# Mutations in a minibinder against a DinB family protein

The target is a DinB family protein from Paenibacillus.

Target sequence: MQQTEALLEAWLKQRAILEKLLLPIPDHHAGFAPWDGAMTVSELAQHIGASADMFIRLAKTGEGQIGMPPTIECASMKEVRRIVQEWTAKTTEMFKTLTAEDLKTVYHSPFPNLDGPRSKLVRLVIDHEIHHKGQLFVYARMLGVQELPFPL

Starting binder: MTPSERAAARIFDFVLYLVRDADLSRDELRDQVQYVVDGSGLEPGFIPDEMIDAIADRILEAKR

Predicted structure:
């Protein structure tokens, strides 16, 4: 199995768990946050989607700014799930275009931790997905959701 | 929280995540914060200079 295929499979596994995790969250809890100033369910789910797409595009193109991608206001979990699915489709399309040569190409980053082979950005996407998905499992438990997928 | 304060909190978390393994000076941290602010699709001045300075100070302290 090529490195690019293995990375795509690893990421899609985590994204599939995220999408499954969002299913049992009641529709009216898109705005839930566990403390004042925390991301809401909607913001955190969108952050996962948008940031993964940003880093995969950087891995493919070697260009673009790094920032906090904007989120849109969602009134319902139905809307949140739709937006995440749209991000998944968009990011998967780009991710599938990554080649072994892309992954070996150096990304010259203003952030020293990101400087190096573009495979570093792809591994960051997977780590970041796992990290924030873990936060959403806690949110779901706080909301009383009892039937959740295995987190890994 | 004001909208600017919420954005500043998100930017703090993100920059800290991005620089967690780097040993940067205060001035370098401020530059990294400004870079992320500039890339975030915000109106100019939405995060005022004093908040950018405060974020950099908080990151420097969090890494000690």
């Amino acid at each position: 199995m090529q490195q690019t295929e293995a990375l795509l499979e690893a990421w899609l596994k985590q994204r599939a768990i995220l999408e499954k995790l969002l299913l049992p969250i009641p529709d009216h809890h898109a705005g839930f946050a566990p403390w004042d100033g925390a991301m809401t369910v909607s913001e955190l789910a969108q952050h996962i989607g948008a940031s993964a797409d940003m880093f995969i595009r950087l891995a493919k193109t070697g260009e673009g700014q790094i920032g906090m991608p904007p989120t849109i206001e969602c009134a319902s979990m139905k809307e949140v799930r739709r937006i995440v699915q749209e991000w998944t489709a968009k990011t998967t399309e780009m991710f599938k275009t990554l080649t072994a040569e892309d992954l070996k190409t150096v990304y010259h980053s203003p952030f020293p931790n990101l400087d190096g082979p573009r495979s570093k950005l792809v591994r960051l996407v997977i780590d970041h997905e796992i990290h924030h998905k873990g936060q959403l499992f806690v949110y779901a438990r706080m909301l009383g959701v009892q039937e959740l997928p295995f987190p890994l | 929280m004001t909208p600017s304060e919420r954005a500043a909190a998100r930017i703090f978390d993100f920059v800290l995540y991005l620089v967690r393994d780097a040993d940067l000076s205060r001035d370098e941290l401020r530059d990294q914060v400004q870079y992320v602010v500039d890339g975030s699709g915000l109106e100019p001045g939405f995060i005022p200079d004093e908040m950018i300075d405060a974020i950099a100070d908080r990151i420097l302290e969090a890494k000690r």

All structures and binding effects described here are computed predictions, not measurements.

## Leucine 18 to phenylalanine, aspartate 21 to glutamate

Bearing leucine 18 to phenylalanine and aspartate 21 to glutamate, the binder is predicted to bind less strongly than the starting design, which remains the running best. Leu18, in the binder's first helix, rests against target Phe111 and makes a backbone hydrogen bond to target Asn113. Phe18 also reaches target Phe55, Leu114 and Leu124, but loses that bond, perhaps because the ring shifts the helix. Binder loop residue 21 only grazes target Asn113 in either form.

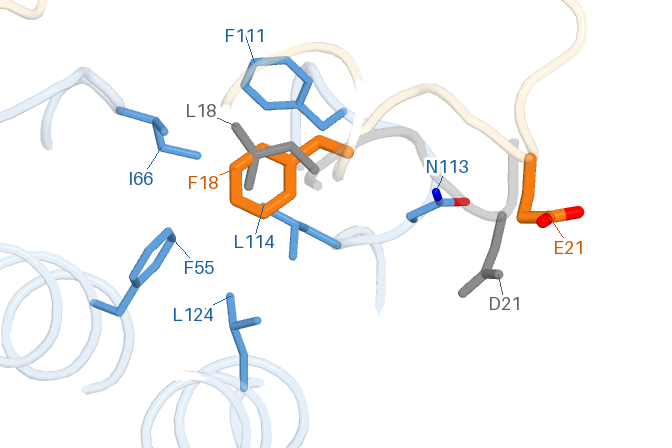
Leucine 18 to phenylalanine and aspartate 21 to glutamate, with old side chains gray, new ones orange, and target residues including Phe55, Phe111 and Asn113 blue. These views use one predicted model apiece and draw its polar contacts as dashes; the text follows the consensus of the predictions, so the two can differ.

## Tyrosine 17 to glutamine, tyrosine 35 to tryptophan

Per the model, binding moves downward after tyrosine 17 to glutamine and tyrosine 35 to tryptophan, and neither is kept. In the binder's first helix, Tyr17 lies against target Leu124 and His128, whereas Gln17 leaves both. In the second helix, Trp35 retains target Pro110 and Phe111 but trades Ile66 for Gln65. Losing the flat aromatic surface at 17 is a plausible cost, although either mutation could be responsible.

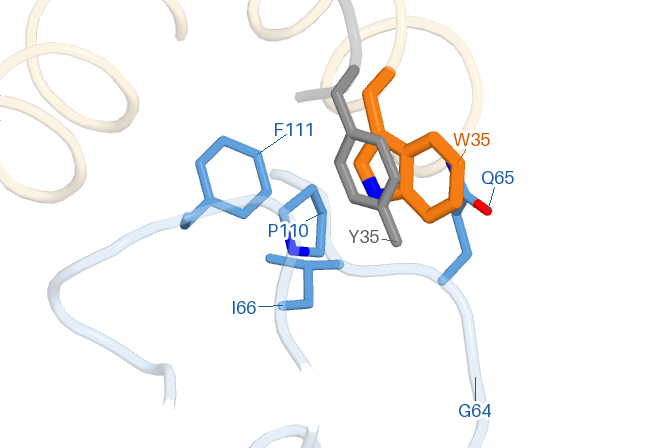
Tyrosine 35 to tryptophan, beside target Gln65, Ile66, Pro110 and Phe111.

## Arginine 6 to lysine, glycine 39 to asparagine

Against this target, the candidate with arginine 6 to lysine and glycine 39 to asparagine is a better predicted binder, and it becomes the running best. Lys6, in the binder's first helix, preserves the salt bridge to target Glu43 and adds contact with target Gly37. In the second helix, Gly39 only skims the target's Gln65 to Gly67 loop, while Asn39 supplies an amide that hydrogen bonds to Gln65.

Binder Met1 and Tyr35 also gain hydrogen bonds, to target Asp36 and the Ile66 backbone respectively, and binder Ile11 meets target Met68. The gain may reflect better seating along these target loops.

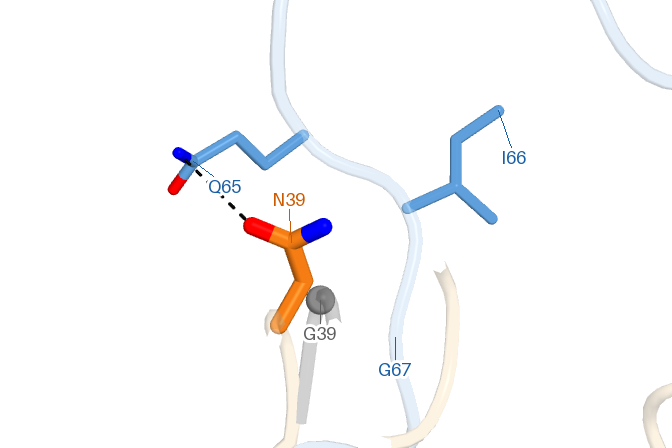
Glycine 39 to asparagine, beside target Gln65, Ile66 and Gly67.

## Arginine 10 to lysine, phenylalanine 14 to tyrosine

The prediction for arginine 10 to lysine with phenylalanine 14 to tyrosine is a probably neutral change, so the running best stands. Both sit in the binder's first helix. Lys10 keeps the salt bridge to target Glu43 but lacks arginine's hydrogen bonds to the backbone of target Gly37 and Ala38. Binder Tyr14 gives up target Phe55 and Ile66, gaining His47 and a hydrogen bond to the Gly67 backbone. Gains and losses may cancel.

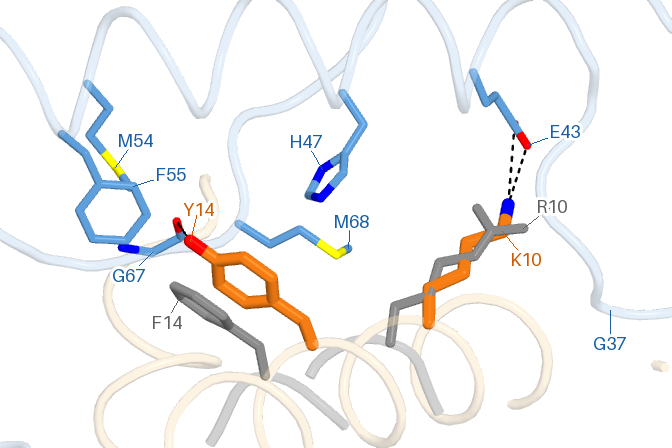
Arginine 10 to lysine and phenylalanine 14 to tyrosine, with target Gly37, Glu43, His47, Phe55 and Gly67.

## Glutamine 32 to leucine

Once glutamine 32 is changed to leucine, the binder is expected to grip the target more tightly, and the mutation is carried forward. Gln32, in the binder's second helix, touches target Phe111 and hydrogen bonds to the backbone of target Pro110. Leucine gives up the bond and lies against both rings, suggesting that this patch prefers a nonpolar partner.

Elsewhere, binder Phe14 gains contact with target His47, and binder Tyr17 bonds to the target's His128 backbone. The hydrogen bond from binder Asn39 to target Gln65 disappears, so it seems dispensable.

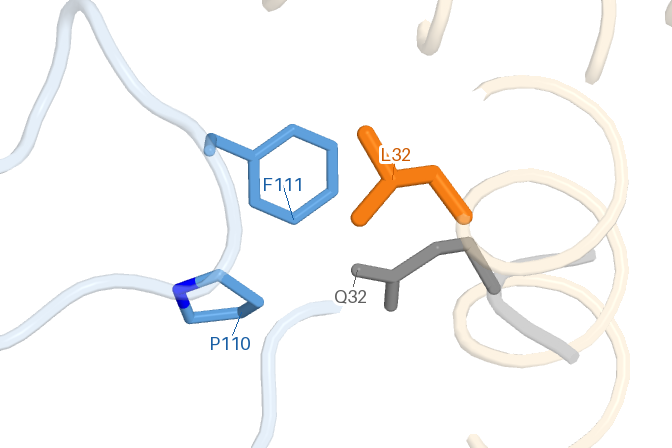
Glutamine 32 to leucine, beside target Pro110 and Phe111.

## Tyrosine 17 to phenylalanine, alanine 22 to serine

If you change tyrosine 17 to phenylalanine and alanine 22 to serine, predicted binding goes up, and both join the running best. Binder Phe17 loses the hydrogen bond to the target's His128 backbone, but its ring stays on target Leu124 and His128 and also meets Asp127. In the loop between the binder's helices, Ala22 scarcely reaches target Asn113, while Ser22 hydrogen bonds to it and contacts target Pro112. The tyrosine hydroxyl appears unnecessary, though the credit cannot be divided between the mutations.

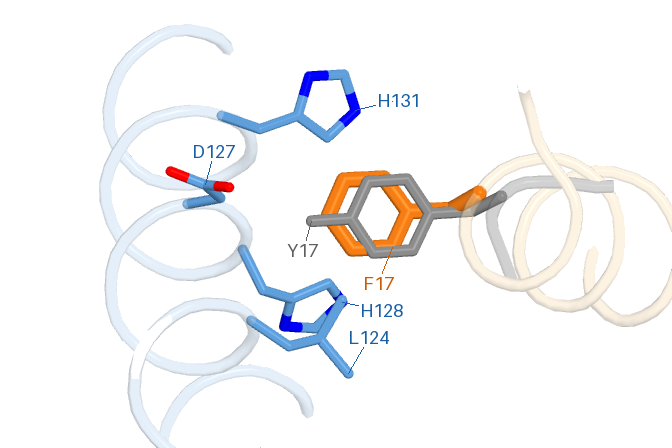
Tyrosine 17 to phenylalanine, with target Leu124, Asp127, His128 and His131.

## Valine 19 to serine

Bearing valine 19 to serine, the binder binds with about the same predicted strength, and valine stays. Val19, at the end of the binder's first helix, touches target Phe111. Serine loses this contact and merely brushes target Asn113. Binder Leu18, Leu32, Tyr35 and Val36 also surround target Phe111, which may make the valine redundant.

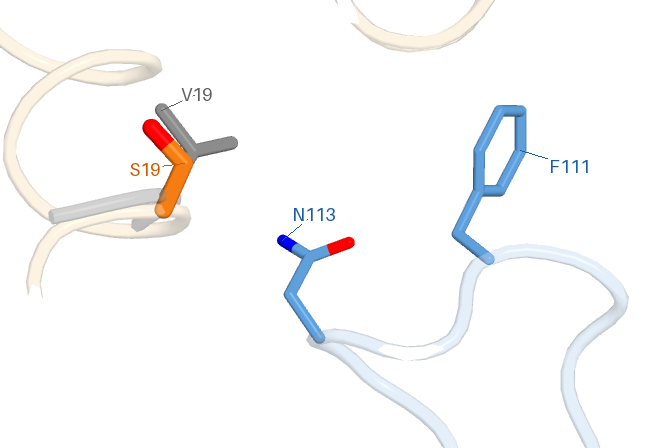
Valine 19 to serine, near target Phe111 and Asn113.

## Leucine 18 to glutamine, asparagine 39 to tyrosine

Per the model, binding falls far below the running best after leucine 18 to glutamine and asparagine 39 to tyrosine. The candidate cannot be placed reliably on the target, so only the old contacts offer clues. Binder Leu18 sits against target Phe55 and Phe111, where a polar amide would probably be poorly satisfied. Binder Asn39 lies against target Gln65, where tyrosine may be too bulky. Both mutations are dropped.

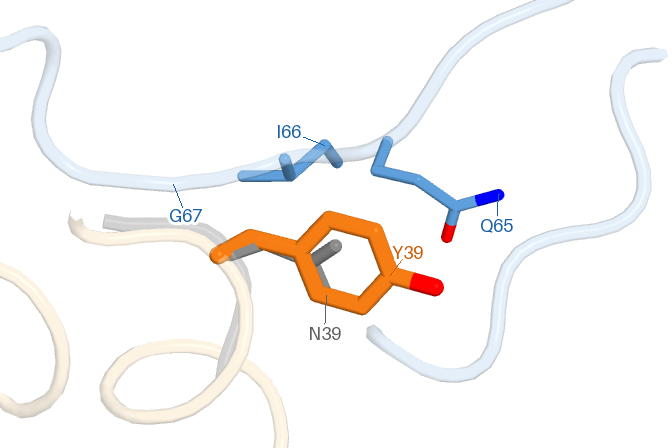
Asparagine 39 to tyrosine, with the variant laid onto the earlier design's pose beside target Gln65, Ile66 and Gly67.

## Leucine 18 to tryptophan

Against this target, the leucine 18 to tryptophan candidate is a worse predicted binder than the running best, so leucine stays. Binder Trp18 keeps leucine's contacts and adds target Leu114, Leu124 and His128. However, binder Phe17 loses target Leu124, and binder Tyr35 loses target Phe111. The large ring seems to displace its neighbours. This single mutation, in line with the earlier phenylalanine candidate, suggests a size limit at 18.

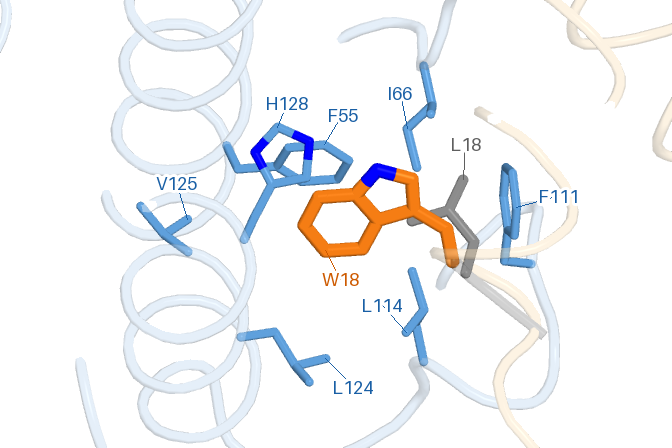
Leucine 18 to tryptophan, among target Phe55, Phe111, Leu114, Leu124 and His128.

## Tyrosine 35 to phenylalanine, serine 40 to isoleucine

The prediction for tyrosine 35 to phenylalanine with serine 40 to isoleucine is a much worse binder, and neither is kept. No dependable bound arrangement emerges. In the running best, Tyr35 hydrogen bonds to target Gln65 and the Ile66 backbone, while Ser40, just past the binder's second helix, bonds to the backbone of target Met68. Each mutation removes a hydroxyl, so together they plausibly undo the polar attachment to this target loop.

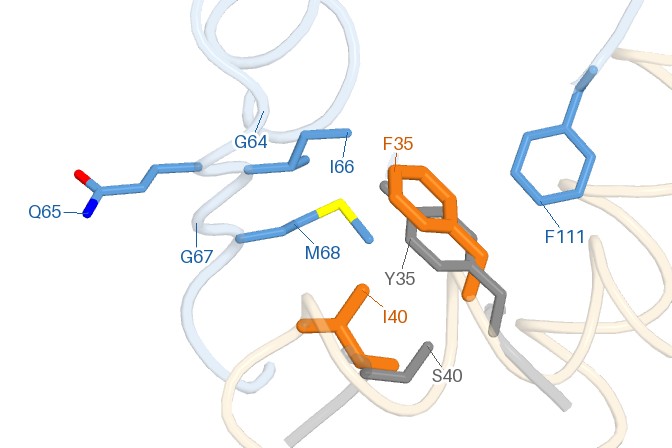
Tyrosine 35 to phenylalanine and serine 40 to isoleucine, with target Gln65, Ile66, Met68 and Phe111.

## Phenylalanine 14 to tryptophan, leucine 24 to arginine

Once phenylalanine 14 goes to tryptophan and leucine 24 to arginine, the binder is expected to grip more loosely, and the running best stands. Binder Phe14 nestles among target His47, Phe55, Ile66, Gly67 and Met68. Tryptophan loses target Ile66, reaches Ser51 and Pro69, and bonds to the Gly67 backbone. Binder Phe17 and Leu18 change partners too, which suggests crowding. In the binder's loop, Arg24 exchanges leucine's nonpolar contact with target Pro112 for a hydrogen bond to the Pro110 backbone, another possible cost.

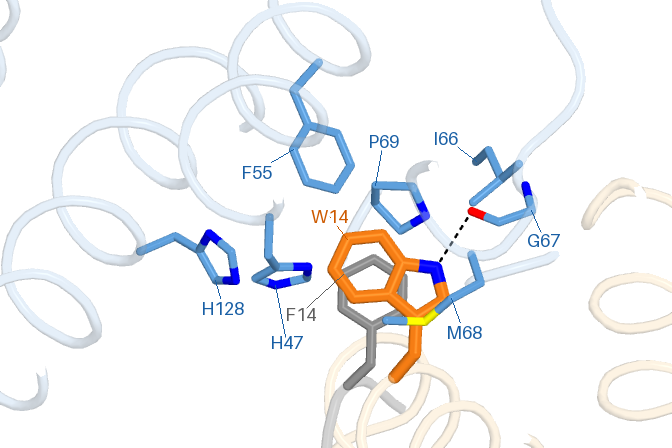
Phenylalanine 14 to tryptophan, among target His47, Phe55, Gly67, Met68 and Pro69.

## Leucine 32 to methionine, serine 40 to methionine

If you change leucine 32 to methionine and serine 40 to methionine, predicted binding goes down sharply, and both are discarded. Binder Met32 keeps target Phe111 but loses Pro110. Binder Met40 still touches target Met68, without serine's hydrogen bond to its backbone. The disturbance seems to spread, as binder Ile11 leaves target Met68 and binder Phe14 leaves target His47 and Phe55. Both replacements of binder Ser40 accompany large predicted losses, though neither is tested alone.

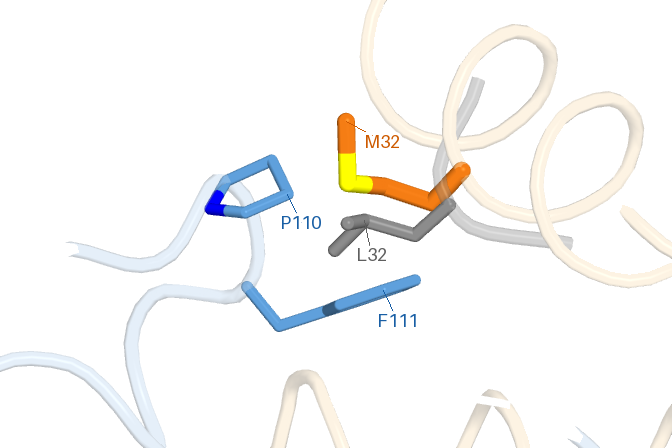
Leucine 32 to methionine, beside target Pro110 and Phe111.

## Phenylalanine 14 to histidine, serine 22 to valine

Bearing phenylalanine 14 to histidine and serine 22 to valine, the binder has roughly unchanged predicted strength, and the running best stays. Binder His14 keeps target His47 and Met68, loses Phe55 and Ile66, and hydrogen bonds to the Gly67 backbone, much as tyrosine does. Binder Val22 touches target Asn113 without serine's hydrogen bond, but binder Asp21 now supplies one. These new polar contacts may offset the losses.

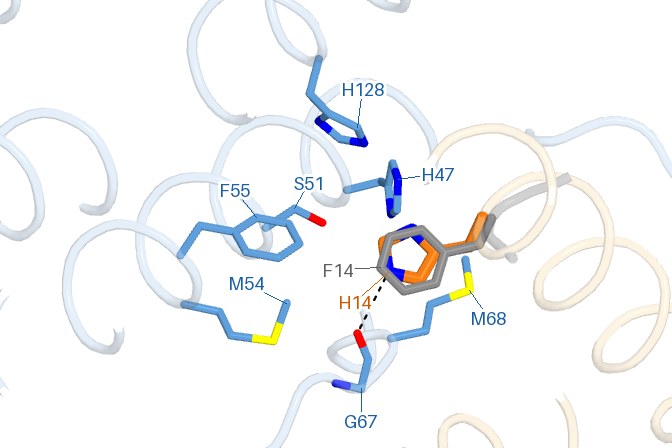
Phenylalanine 14 to histidine, among target His47, Phe55, Gly67 and Met68.

## Methionine 1 to asparagine, arginine 20 to threonine

Per the model, binding moves neither clearly up nor down after methionine 1 to asparagine and arginine 20 to threonine, so neither is adopted. At the binder's N-terminus, Asn1 keeps the backbone hydrogen bond to target Asp36 and also bonds to that residue's backbone. In the binder's loop, Thr20 loses arginine's salt bridge to target Asp127. Either the bridge contributes little or the new bond compensates.

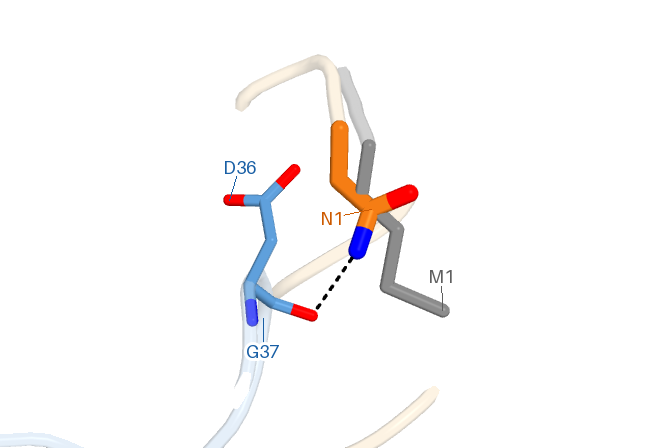
Methionine 1 to asparagine, beside target Asp36 and Gly37.

## Phenylalanine 14 to valine, serine 22 to histidine

Against this target, the candidate with phenylalanine 14 to valine and serine 22 to histidine is a far worse predicted binder and is set aside. Binder Val14 makes no lasting contact with the target, apparently being too short to reach the site the ring fills. Binder His22 still touches target Pro112 and Asn113 but lacks the hydrogen bond. Since an earlier candidate tolerates losing Ser22, the missing ring at 14 is the likelier cause.

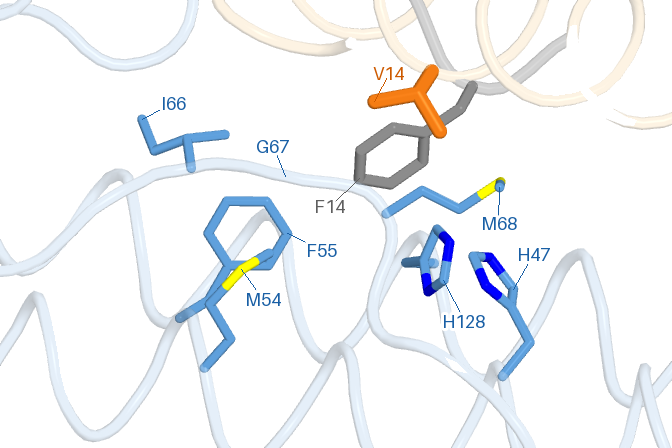
Phenylalanine 14 to valine, with target His47, Phe55, Ile66 and Met68.

## Leucine 24 to alanine

The prediction for leucine 24 to alanine is a probably worse binder, so leucine is retained. Binder Leu24 leans on target Pro112, while alanine has no stable target contact. Nearby, binder Phe17 and Arg20 lose target Asp127, and binder Ser22 loses its hydrogen bond to target Asn113. Leucine may therefore both cover the proline and hold the binder's loop in place.

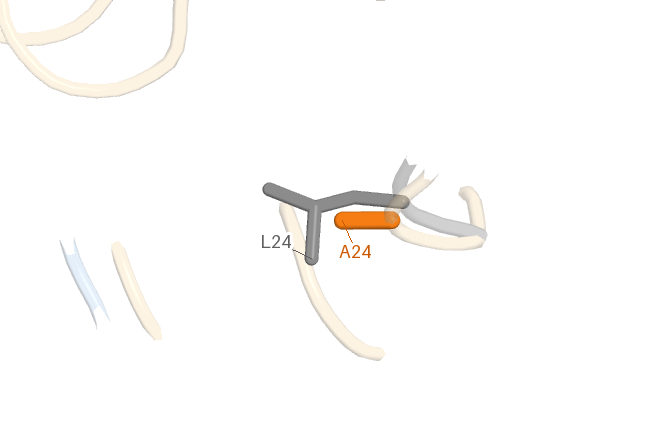
Leucine 24 to alanine, with the old binder laid onto the new pose and no target residue close enough to draw.

## The resulting design

The best design overall carries arginine 6 to lysine, tyrosine 17 to phenylalanine, alanine 22 to serine, glutamine 32 to leucine and glycine 39 to asparagine. It is predicted to bind far better than the start, with a confidently modelled interface.

Final binder: MTPSEKAAARIFDFVLFLVRDSDLSRDELRDLVQYVVDNSGLEPGFIPDEMIDAIADRILEAKR

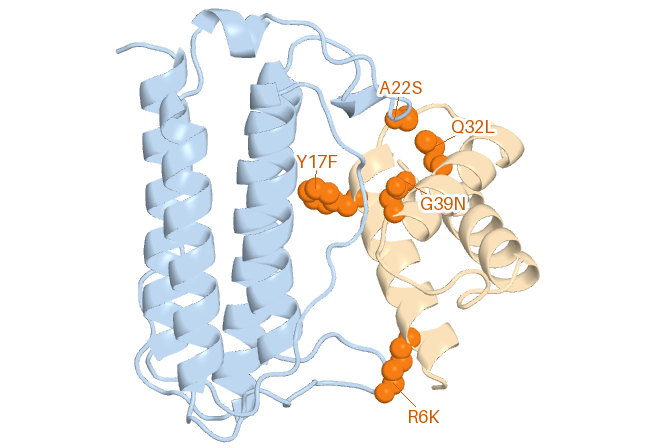
The whole final complex, with the target pale blue, the binder pale orange, and side chains that differ from the start as orange spheres.

## What this target wants from a binder

The predictions favor a closely fitted nonpolar centre. At binder position 14, they favor a single aromatic ring against target His47 and Met68: candidates with tyrosine or histidine match phenylalanine, while those with tryptophan or valine fall behind, each alongside another mutation. Phenylalanine suits binder position 17, against target Leu124 and His128. Single mutations support leucine at binder positions 18, 24 and 32, facing target Phe55 and the loop from Pro110 to Phe111.

Around that centre, the favored design hydrogen bonds to target loops: binder Arg10 to target Gly37 and Ala38, binder Ser22 to target Asn113, and binder Tyr35 and Ser40 to the target's Gln65 to Met68 stretch. Binder Arg10 also pairs with target Glu43. Of these polar contacts, the hydroxyls at 35 and 40 look riskiest to remove, on evidence from paired mutations. Binder positions 1, 19 and 20 appear more forgiving.

The predictions argue against bulky or polar residues at binder position 18, small ones at 14 or 24, and large nonpolar ones at 40. Touching more of the target is not enough when a side chain disturbs its neighbours' contacts.